Designing a minibinder against molybdopterin adenylyltransferase

How can a small helical protein grip a surface made largely of charges and exposed backbone? This site on molybdopterin adenylyltransferase from Actinomycetes mixes arginine, lysine and acidic side chains with glycine-rich loops and offers few hydrophobic patches. Polar groups buried there give up their water and need new partners. Every structure and binding effect described here is a computed prediction, not a measurement.

The target sequence: MSYDLTGTGARIIVVNDRVISGERSDKAGPAARARIEEAGLSPVDLAVVAEDAGQVRTALAAALETPARLVLVLGGTGFNRRDRVPEEVRAVIEVELPGIAEQIRAHGLENTPLSSLSREVVGVTSRDAHGALVVASPGSRGGASDTLDVVVPLLPHVLAQLDEE

The 90-residue starting binder: RLRRATEEERRQFYAFLRALRNGSSSSEYEDAEDAIEDILEDFVEEDGTEDEEDFREYLRENFNLTDEEFEALIRMWRAFLRRYRRFRSR

This is the structural model for those sequences.
């Protein structure tokens, strides 16, 4: 059954210290929003937080208090001390979908060998219609684009399965 | 006529190559990638060409690159162009 994404809410959480400080403008968030809106989702809300586990955790909790069915976290997927997004995303998901994360990394390899170093995590927060798909993604425009190339076509199938009895 | 890289463009290209090689923080790499994509977009729109050989010539004329660095930038160009064309076709 084809799931209609029209009117399905989404939340984007951009994780980047330089955007928070004003040193850079956020380019990945608006680009990701445009892609998600073109797929029919609305509303699509955007938040920016620092590269800090506590702020990521708080932003995830806030996103999951909304009706959003897609939560996209951009950034923090490396492996230095400040890269905590995969851990925070795992903490909110009930069922991990590692095949989707593998597909995102494989897709990114078409563009950069550094895709192998990215720690994307994908999963659902519950096994029912209250569940959201949460995605930890690289934080560049290109990385977010690669993520959405994989996630958007799969989202109707994920939500249809969650909405089954 | 070949486009000349500005000093800022040269800094951004070398910063990106350094981030590739050294694996700095993920946000530094991602910021450098975004900066390069801005330059690539300007190159396509200013020069009116999506020809890879034109970009190869631009790289040769403006930078001192190893073979590995050169090919990394060509891979990035191809990825950028694929995404750029997809966005423009909608």
């Amino acid at each position: 059954m084809s799931y209609d994404l029209t009117g399905t809410g989404a939340r984007i959480i951009v994780v980047n210290d330089r955007v928070i400080s004003g040193e850079r403008s956020d380019k990945a968030g608006p680009a990701a929003r445009a892609r998600i809106e073109e797929a029919g989702l609305s509303p699509v809300d955007l938040a920016v937080v620092a590269e800090d586990a506590g702020q990521v955790r708080t932003a995830l909790a806030a996103a999951l208090e909304t009706p959003a069915r897609l939560v996209l976290v951009l950034g923090g997927t490396g492996f230095n001390r400040r890269d905590r997004v995969p851990e925070e995303v795992r903490a909110v998901i009930e069922v991990e979908l590692p095949g989707i994360a593998e597909q995102i990394r494989a897709h990114g390899l078409e563009n950069t060998p550094l895709s192998s170093l990215s720690r994307e995590v994908v999963g659902v927060t519950s096994r029912d219609a209250h569940g959201a798909l949460v995605v930890a993604s690289p934080g560049s425009r290109g990385g977010a684009s690669d993520t959405l190339d994989v996630v958007v076509p799969l989202l109707p199938h994920v939500l249809a399965q969650l909405d089954e009895e | 006529r070949l486009r000349r890289a500005t000093e800022e463009e040269r800094r951004q290209f070398y910063a990106f190559l350094r981030a590739l090689r050294n694996g700095s923080s993920s946000s530094e790499y991602e910021d450098a990638e975004d900066a390069i994509e801005d330059i690539l977009e300007d190159f396509v729109e200013e020069d009116g060409t999506e020809d890879e050989e034109d970009f190869r010539e631009y790289l040769r004329e403006n930078f001192n690159l190893t073979d590995e660095e050169f090919e990394a930038l060509i891979r990035m160009w191809r990825a950028f162009l694929r995404r750029y064309r997809r966005f423009r076709s909608r």

Each round mutates the parent sequence, meaning the best design so far. Mutated residues are always the binder's, and the partners they touch are the target's.

Does D34L+R75S+R83S raise, lower or preserve binding? D34 in helix 2 pairs with target R141 and rests on S140. In helix 4, R75 grazes N111 and P113, while R83 bonds to the G142 backbone and pairs with D146. Predicted binding falls sharply, and no reliable pose emerges. Removing two salt bridges at once is a plausible cause.

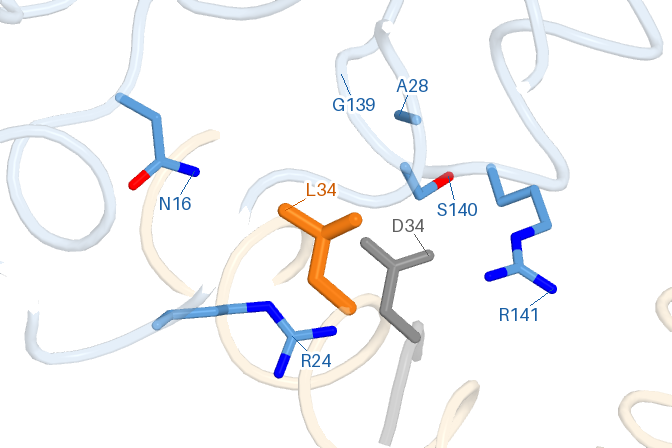
D34L near target S140 and R141, with the old side chain gray, the new one orange and target residues blue. Throughout, dashed lines are the polar contacts of just the one model drawn; the discussion ignores those that don't recur across predictions.

How does L20K+D31Y affect recognition? L20 in helix 1 lies against target L114, and D31 in helix 2 bonds to N16 and pairs with R18 and R24. Predicted recognition suffers badly, leaving the pose uncertain. Tyrosine may crowd the polar cluster, and lysine puts charge beside a hydrophobic partner.

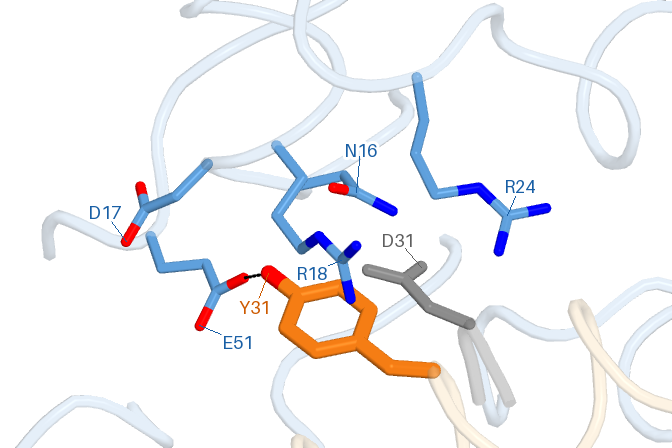
D31Y with target N16, R18 and R24.

Is D34Y+D38Y+R86H likely to gain or lose affinity? D34 and D38 in helix 2 both pair with target R141, D38 also with K27. R86 in helix 4 pairs with D149 but sits near the like-charged R35. A large loss is predicted, with no dependable placement. Two bulky, neutral rings probably serve this basic patch poorly.

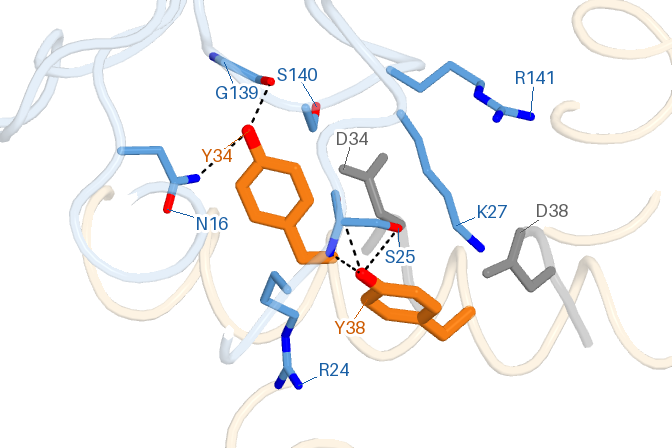
D34Y+D38Y with target K27, S140 and R141.

Is D42R+R83M an improvement on the parent sequence? D42 in helix 2 has no lasting contact, whereas R83 engages target G142 and D146. No, it is a predicted step backward, without a settled pose. Methionine cannot make arginine's polar bonds, and R42 adds positive charge to a helix facing basic residues; either could matter.

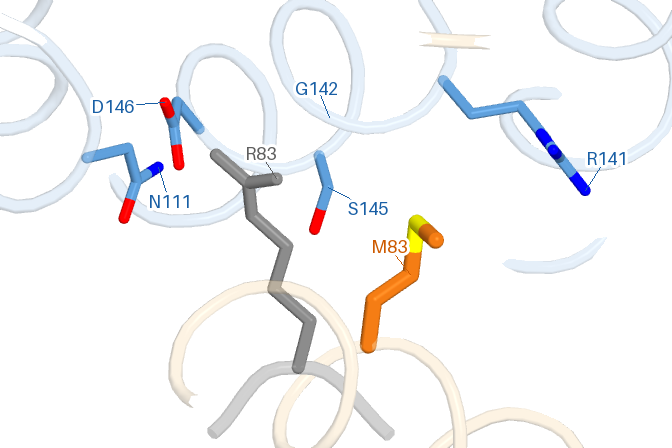
R83M with target G142 and D146.

Is Y29M+E33F worth making? Both sit in helix 2, with Y29 against target L114 and E33 hydrogen-bonded to S140. Probably not; binding is predicted to fall, and the pose becomes doubtful. Phenylalanine cannot keep that hydrogen bond, and methionine may cover L114 less well.

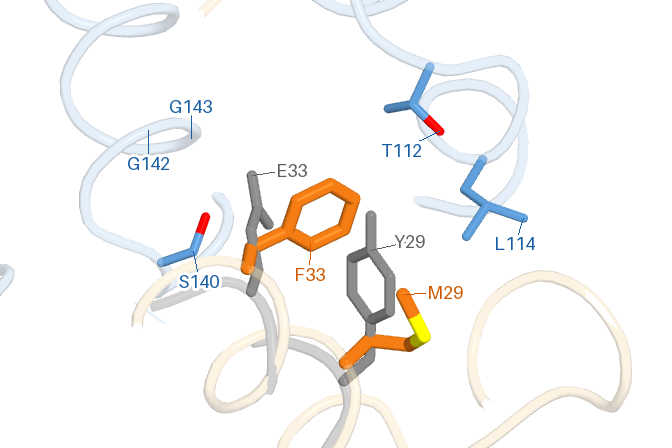
Y29M+E33F with target L114 and S140.

Does L20I+D31H+R90Y raise, lower or preserve binding? L20 meets target L114, D31 holds N16, R18 and R24, and the terminal R90 pairs with E38. It lowers predicted binding greatly, and no convincing complex forms. Histidine may fit poorly in aspartate's place, though the other mutations could contribute.

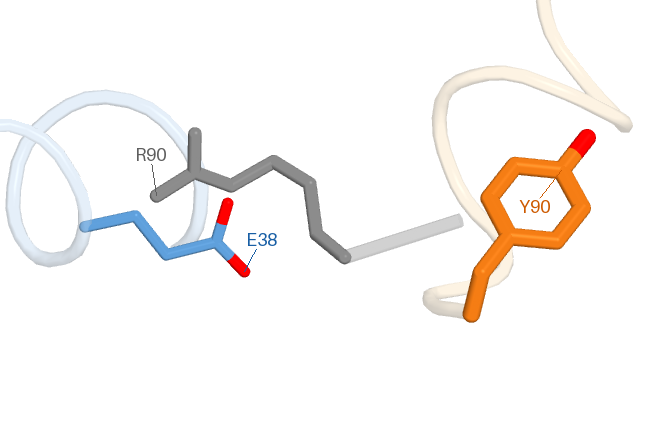
R90Y and target E38, with the variant laid onto the earlier design's pose.

What does L20F+E33N do to recognition? L20 touches target L114, and E33 bonds to S140. Recognition suffers in the prediction, with no clear docking position. Asparagine may be too short for S140, or phenylalanine too large for its place.

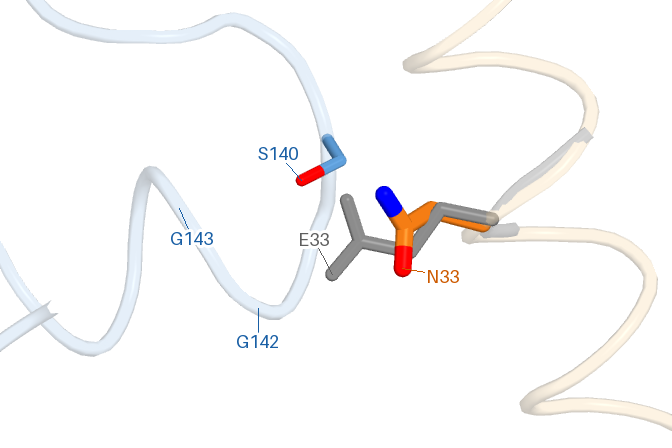
E33N beside target S140.

Should Y29F+D31E+R83M gain or lose affinity? Y29 rests on target L114, D31 binds the cluster around R24, and R83 binds G142 and D146. It is expected to lose heavily, and its placement is unresolved. Glutamate keeps the charge at 31 but may overreach, while methionine again forfeits a salt bridge.

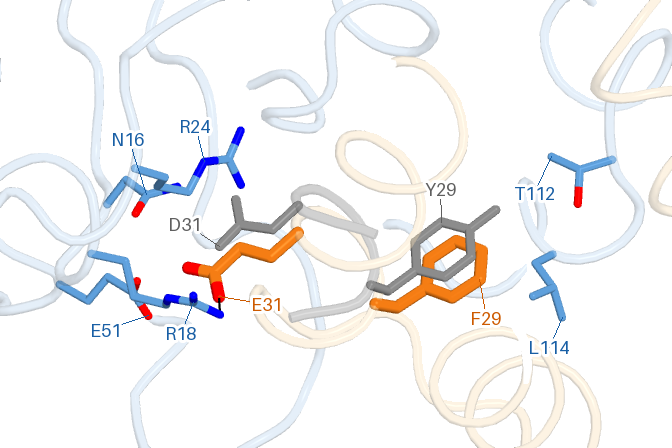
Y29F+D31E with target N16, R18, R24 and L114.

Does S27D+E30K improve on the parent sequence? In helix 2, S27 hydrogen-bonds to target E51, and E30 lies along P138 to S140, bonding to the G139 backbone. No, predicted binding is far weaker, with no trustworthy pose. D27 probably repels E51, and lysine cannot accept a backbone hydrogen bond.

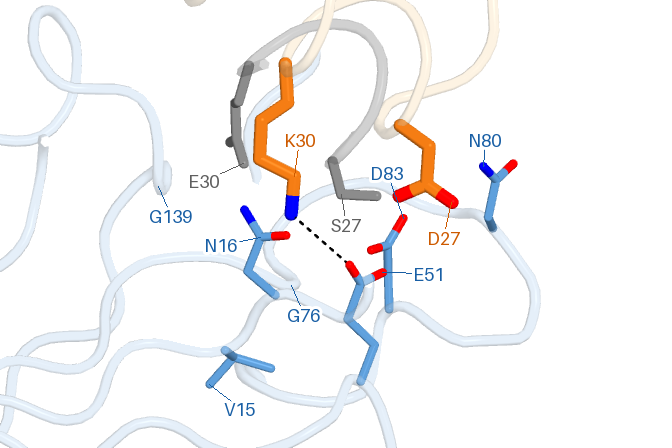
S27D+E30K with target E51 and G139.

Would S27N+D31W+R83D be worthwhile? S27 bonds to target E51, D31 to N16, R18 and R24, and R83 to G142 and D146. Probably not; a steep fall is predicted, and the binder finds no assured position. Tryptophan may be too bulky, and the new aspartate would face the like-charged D146.

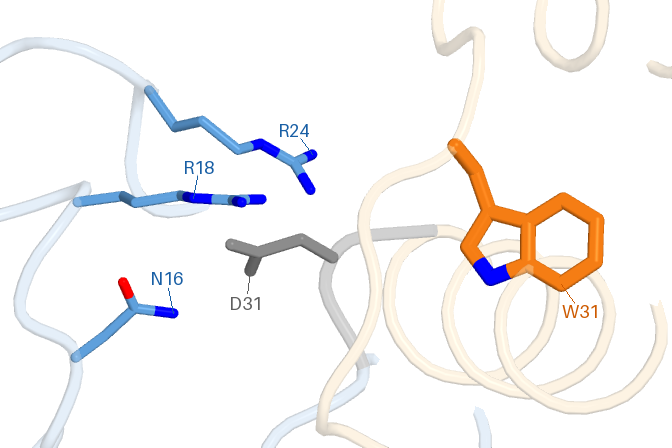
D31W with target N16, R18 and R24, the variant laid onto the earlier design's pose.

Does E30D+D31E+R83M raise, lower or preserve binding? E30 holds the target's G139 backbone, D31 the cluster around R24, and R83 both G142 and D146. Predicted binding drops, again without a reliable pose. Both acids keep their charge, so their changed reach or the missing arginine may be responsible.

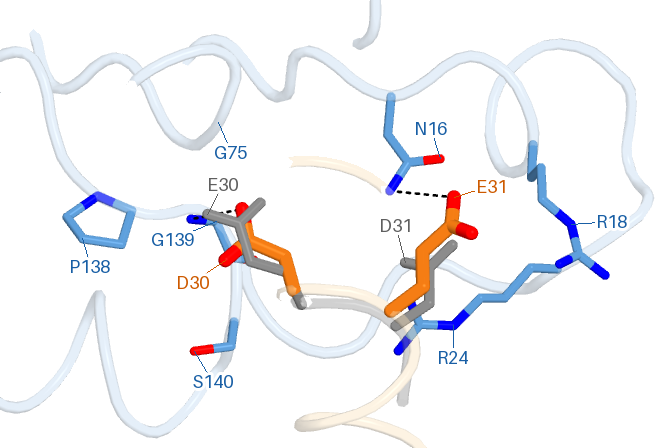
E30D+D31E with target R18, R24, G139 and S140.

How does S26G+A35D change recognition? S26, in the loop before helix 2, hydrogen-bonds to target D83, and A35 in that helix only brushes R24. Predicted recognition improves greatly, making this the parent sequence. D35 forms salt bridges with R24 and K27, while G26 scarcely reaches D83. Elsewhere, binder E37 settles against R141, and binder R83 loses its bridge to D146. The added acid probably suits the basic patch, though glycine may also ease the loop into place.

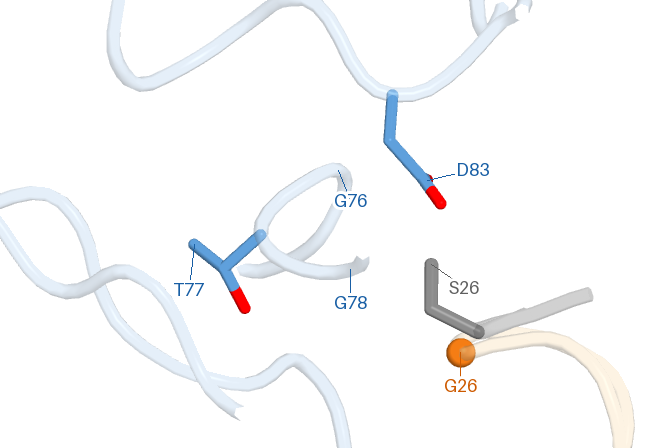
S26G near target G78 and D83.

Is A19V+E30D+R86H likely to gain or lose affinity? A19 in helix 1 has no regular partner, E30 bonds to the target's G139 backbone, and R86 lies between D149 and R35. A gain is predicted, and all three are carried forward. D30 bonds to the backbones of both G139 and S140, V19 grazes L114, and H86 shows no steady contact at this stage. Binder R83 regains D146, and E37 takes over D34's salt bridge to R141. The shorter acid may fit the loop better, and histidine may relieve repulsion from R35. E30D and R86H each appeared in a losing combination earlier, so their company evidently matters.

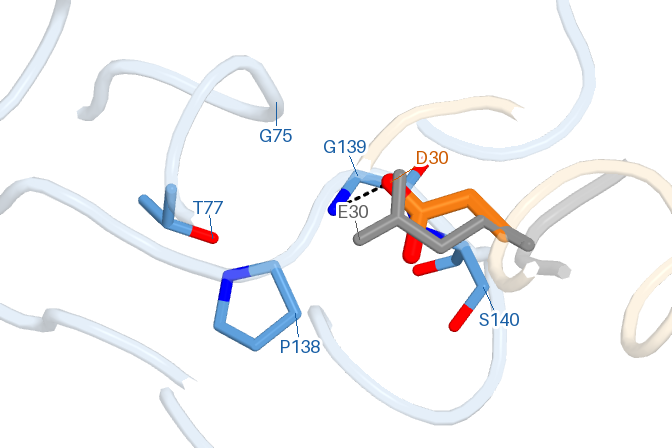
E30D with target P138, G139 and S140.

Is S25A+E33Q better than the parent sequence? The loop residue S25 lightly touches target G78 to N80 and D83, and E33 bonds to S140. No, the prediction is a step backward. Q33 keeps its bond, and A25 skims G78, N80 and L117. Binder D34 regains R141, but E37 and R83 lose their salt bridges and D30 loses a backbone bond, suggesting a less favorable seating.

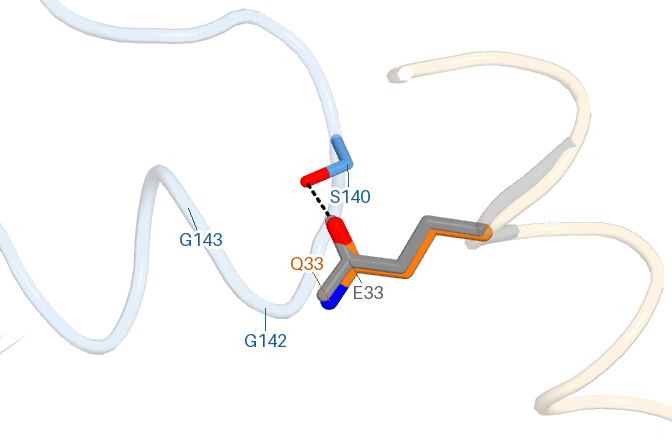
E33Q with target S140, G142 and G143.

Is there anything to gain from M76A+R83M? M76 in helix 4 has no persistent target contact, while R83 lies on G142 and pairs with D146. Probably not; predicted binding falls a long way. M83 rests on R141 and S145 without a salt bridge, and A76 remains out of contact. The lost charge pair may matter, as may poorer packing within the binder.

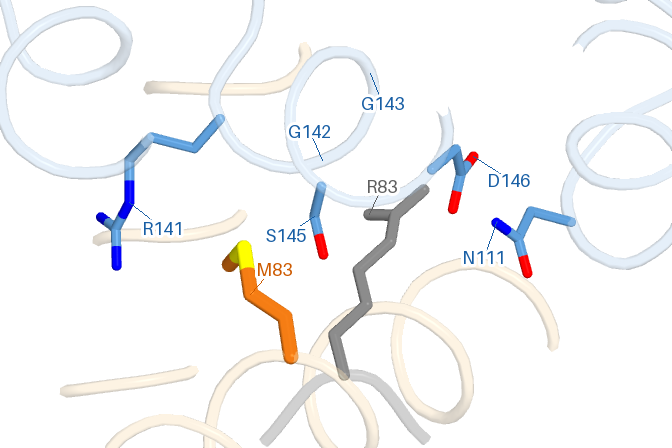
R83M with target R141, S145 and D146.

Does D31N+D35E+E41D raise, lower or preserve binding? Along helix 2, D31 bonds to target N16 and pairs with R18 and R24, D35 pairs with R24 and K27, and E41 with R141. Predicted binding rises, and this becomes the parent sequence. N31 keeps the N16 bond, E35 bridges R18 and R24, and D41 reaches K27 and R141, although binder D38 lets go of R141. Asparagine preserves aspartate's size, unlike the earlier replacements at 31, and E35 seems to take over its charge pairing.

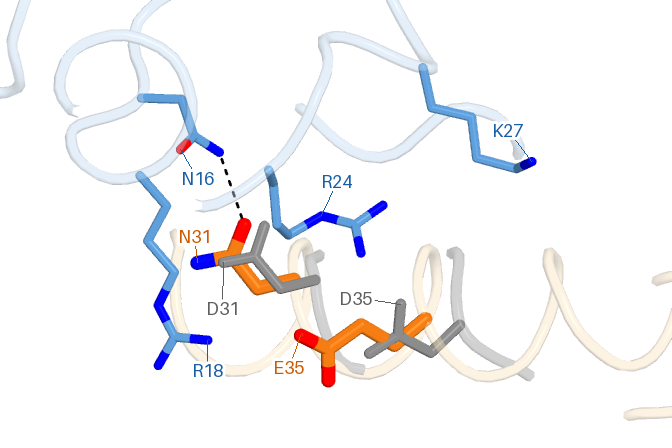
D31N+D35E with target N16, R18, R24 and K27.

What happens to recognition with L20V+F87E? L20 now only grazes target L114, while F87 in helix 4 nestles against A31, R141 and S145. Predicted recognition suffers severely. V20 still grazes L114, but E87 finds no stable partner. Binder D34 and D41 lose K27, though R90 gains a bridge to target E38. Losing the ring's packing is a likely cause, but valine could also disturb the fold.

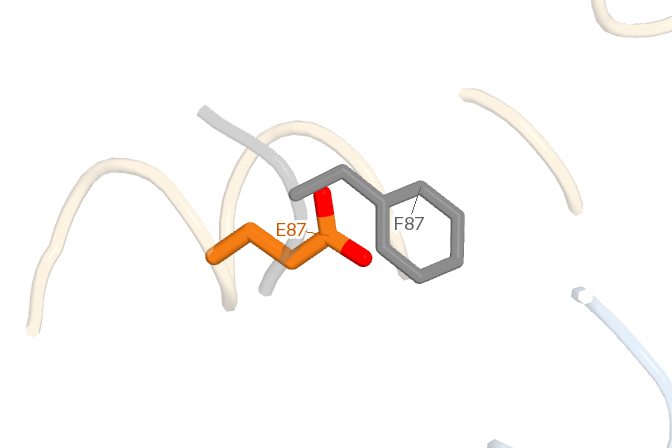
F87E, with the old binder laid onto the new pose and no target residue close enough to draw.

Should E33Q+A72L gain or lose affinity? E33 bonds to target S140, and A72 in helix 4 has no steady contact. A large loss is predicted. Q33 retains its bond and L72 stays off the target. Binder D34 and D41 lose K27, and R82 loses the E110 backbone, while R75 gains that of L109. The mutated residues' own contacts do not explain the drop.

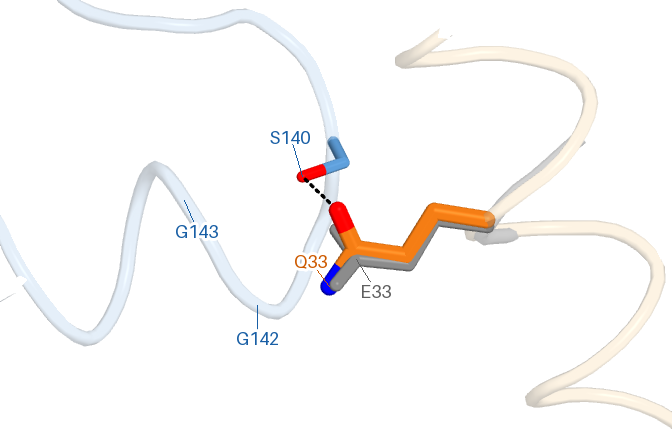
E33Q beside target S140 and G142.

The best design overall carries A19V+S26G+E30D+D31N+A35E+E41D+R86H. It is predicted to bind far better than the start, with a confidently modelled interface in which H86 does touch target R35 and bond to D149.

Its sequence: RLRRATEEERRQFYAFLRVLRNGSSGSEYDNAEDEIEDILDDFVEEDGTEDEEDFREYLRENFNLTDEEFEALIRMWRAFLRRYRHFRSR

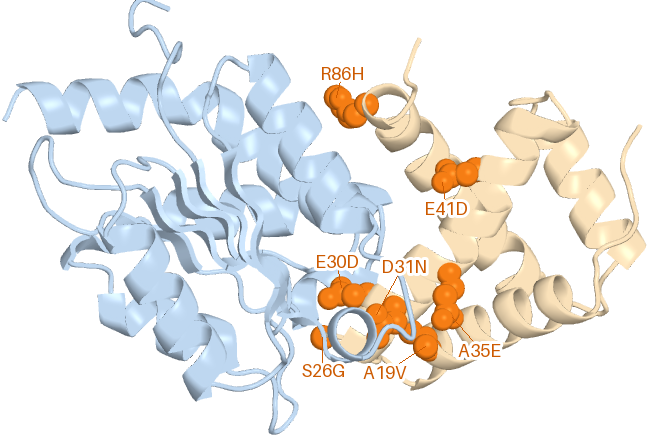
The final complex, with the target pale blue, the binder pale orange and side chains that differ from the start as orange spheres.

What does this target want from a binder? The predictions favor an acidic helix 2, with binder E35, E37, D38 and D41 meeting target R18, R24, K27 and R141. They favor compact polar residues deeper in the site: S27 for E51, D30 and D34 for the backbone from G139 to R141, and N31 for N16. Glutamate at 33 bonds to S140, and Y29 covers L114. On helix 4 they favor arginine at 82 for E110 and N111, arginine at 83 for G142 and D146, and a packing ring at 87.

They disfavor larger side chains at 31, hydrophobic replacements for the acids, like charges facing each other, and replacing L20, E33 or R83. Because every round combines mutations, these preferences remain inferences about any single position.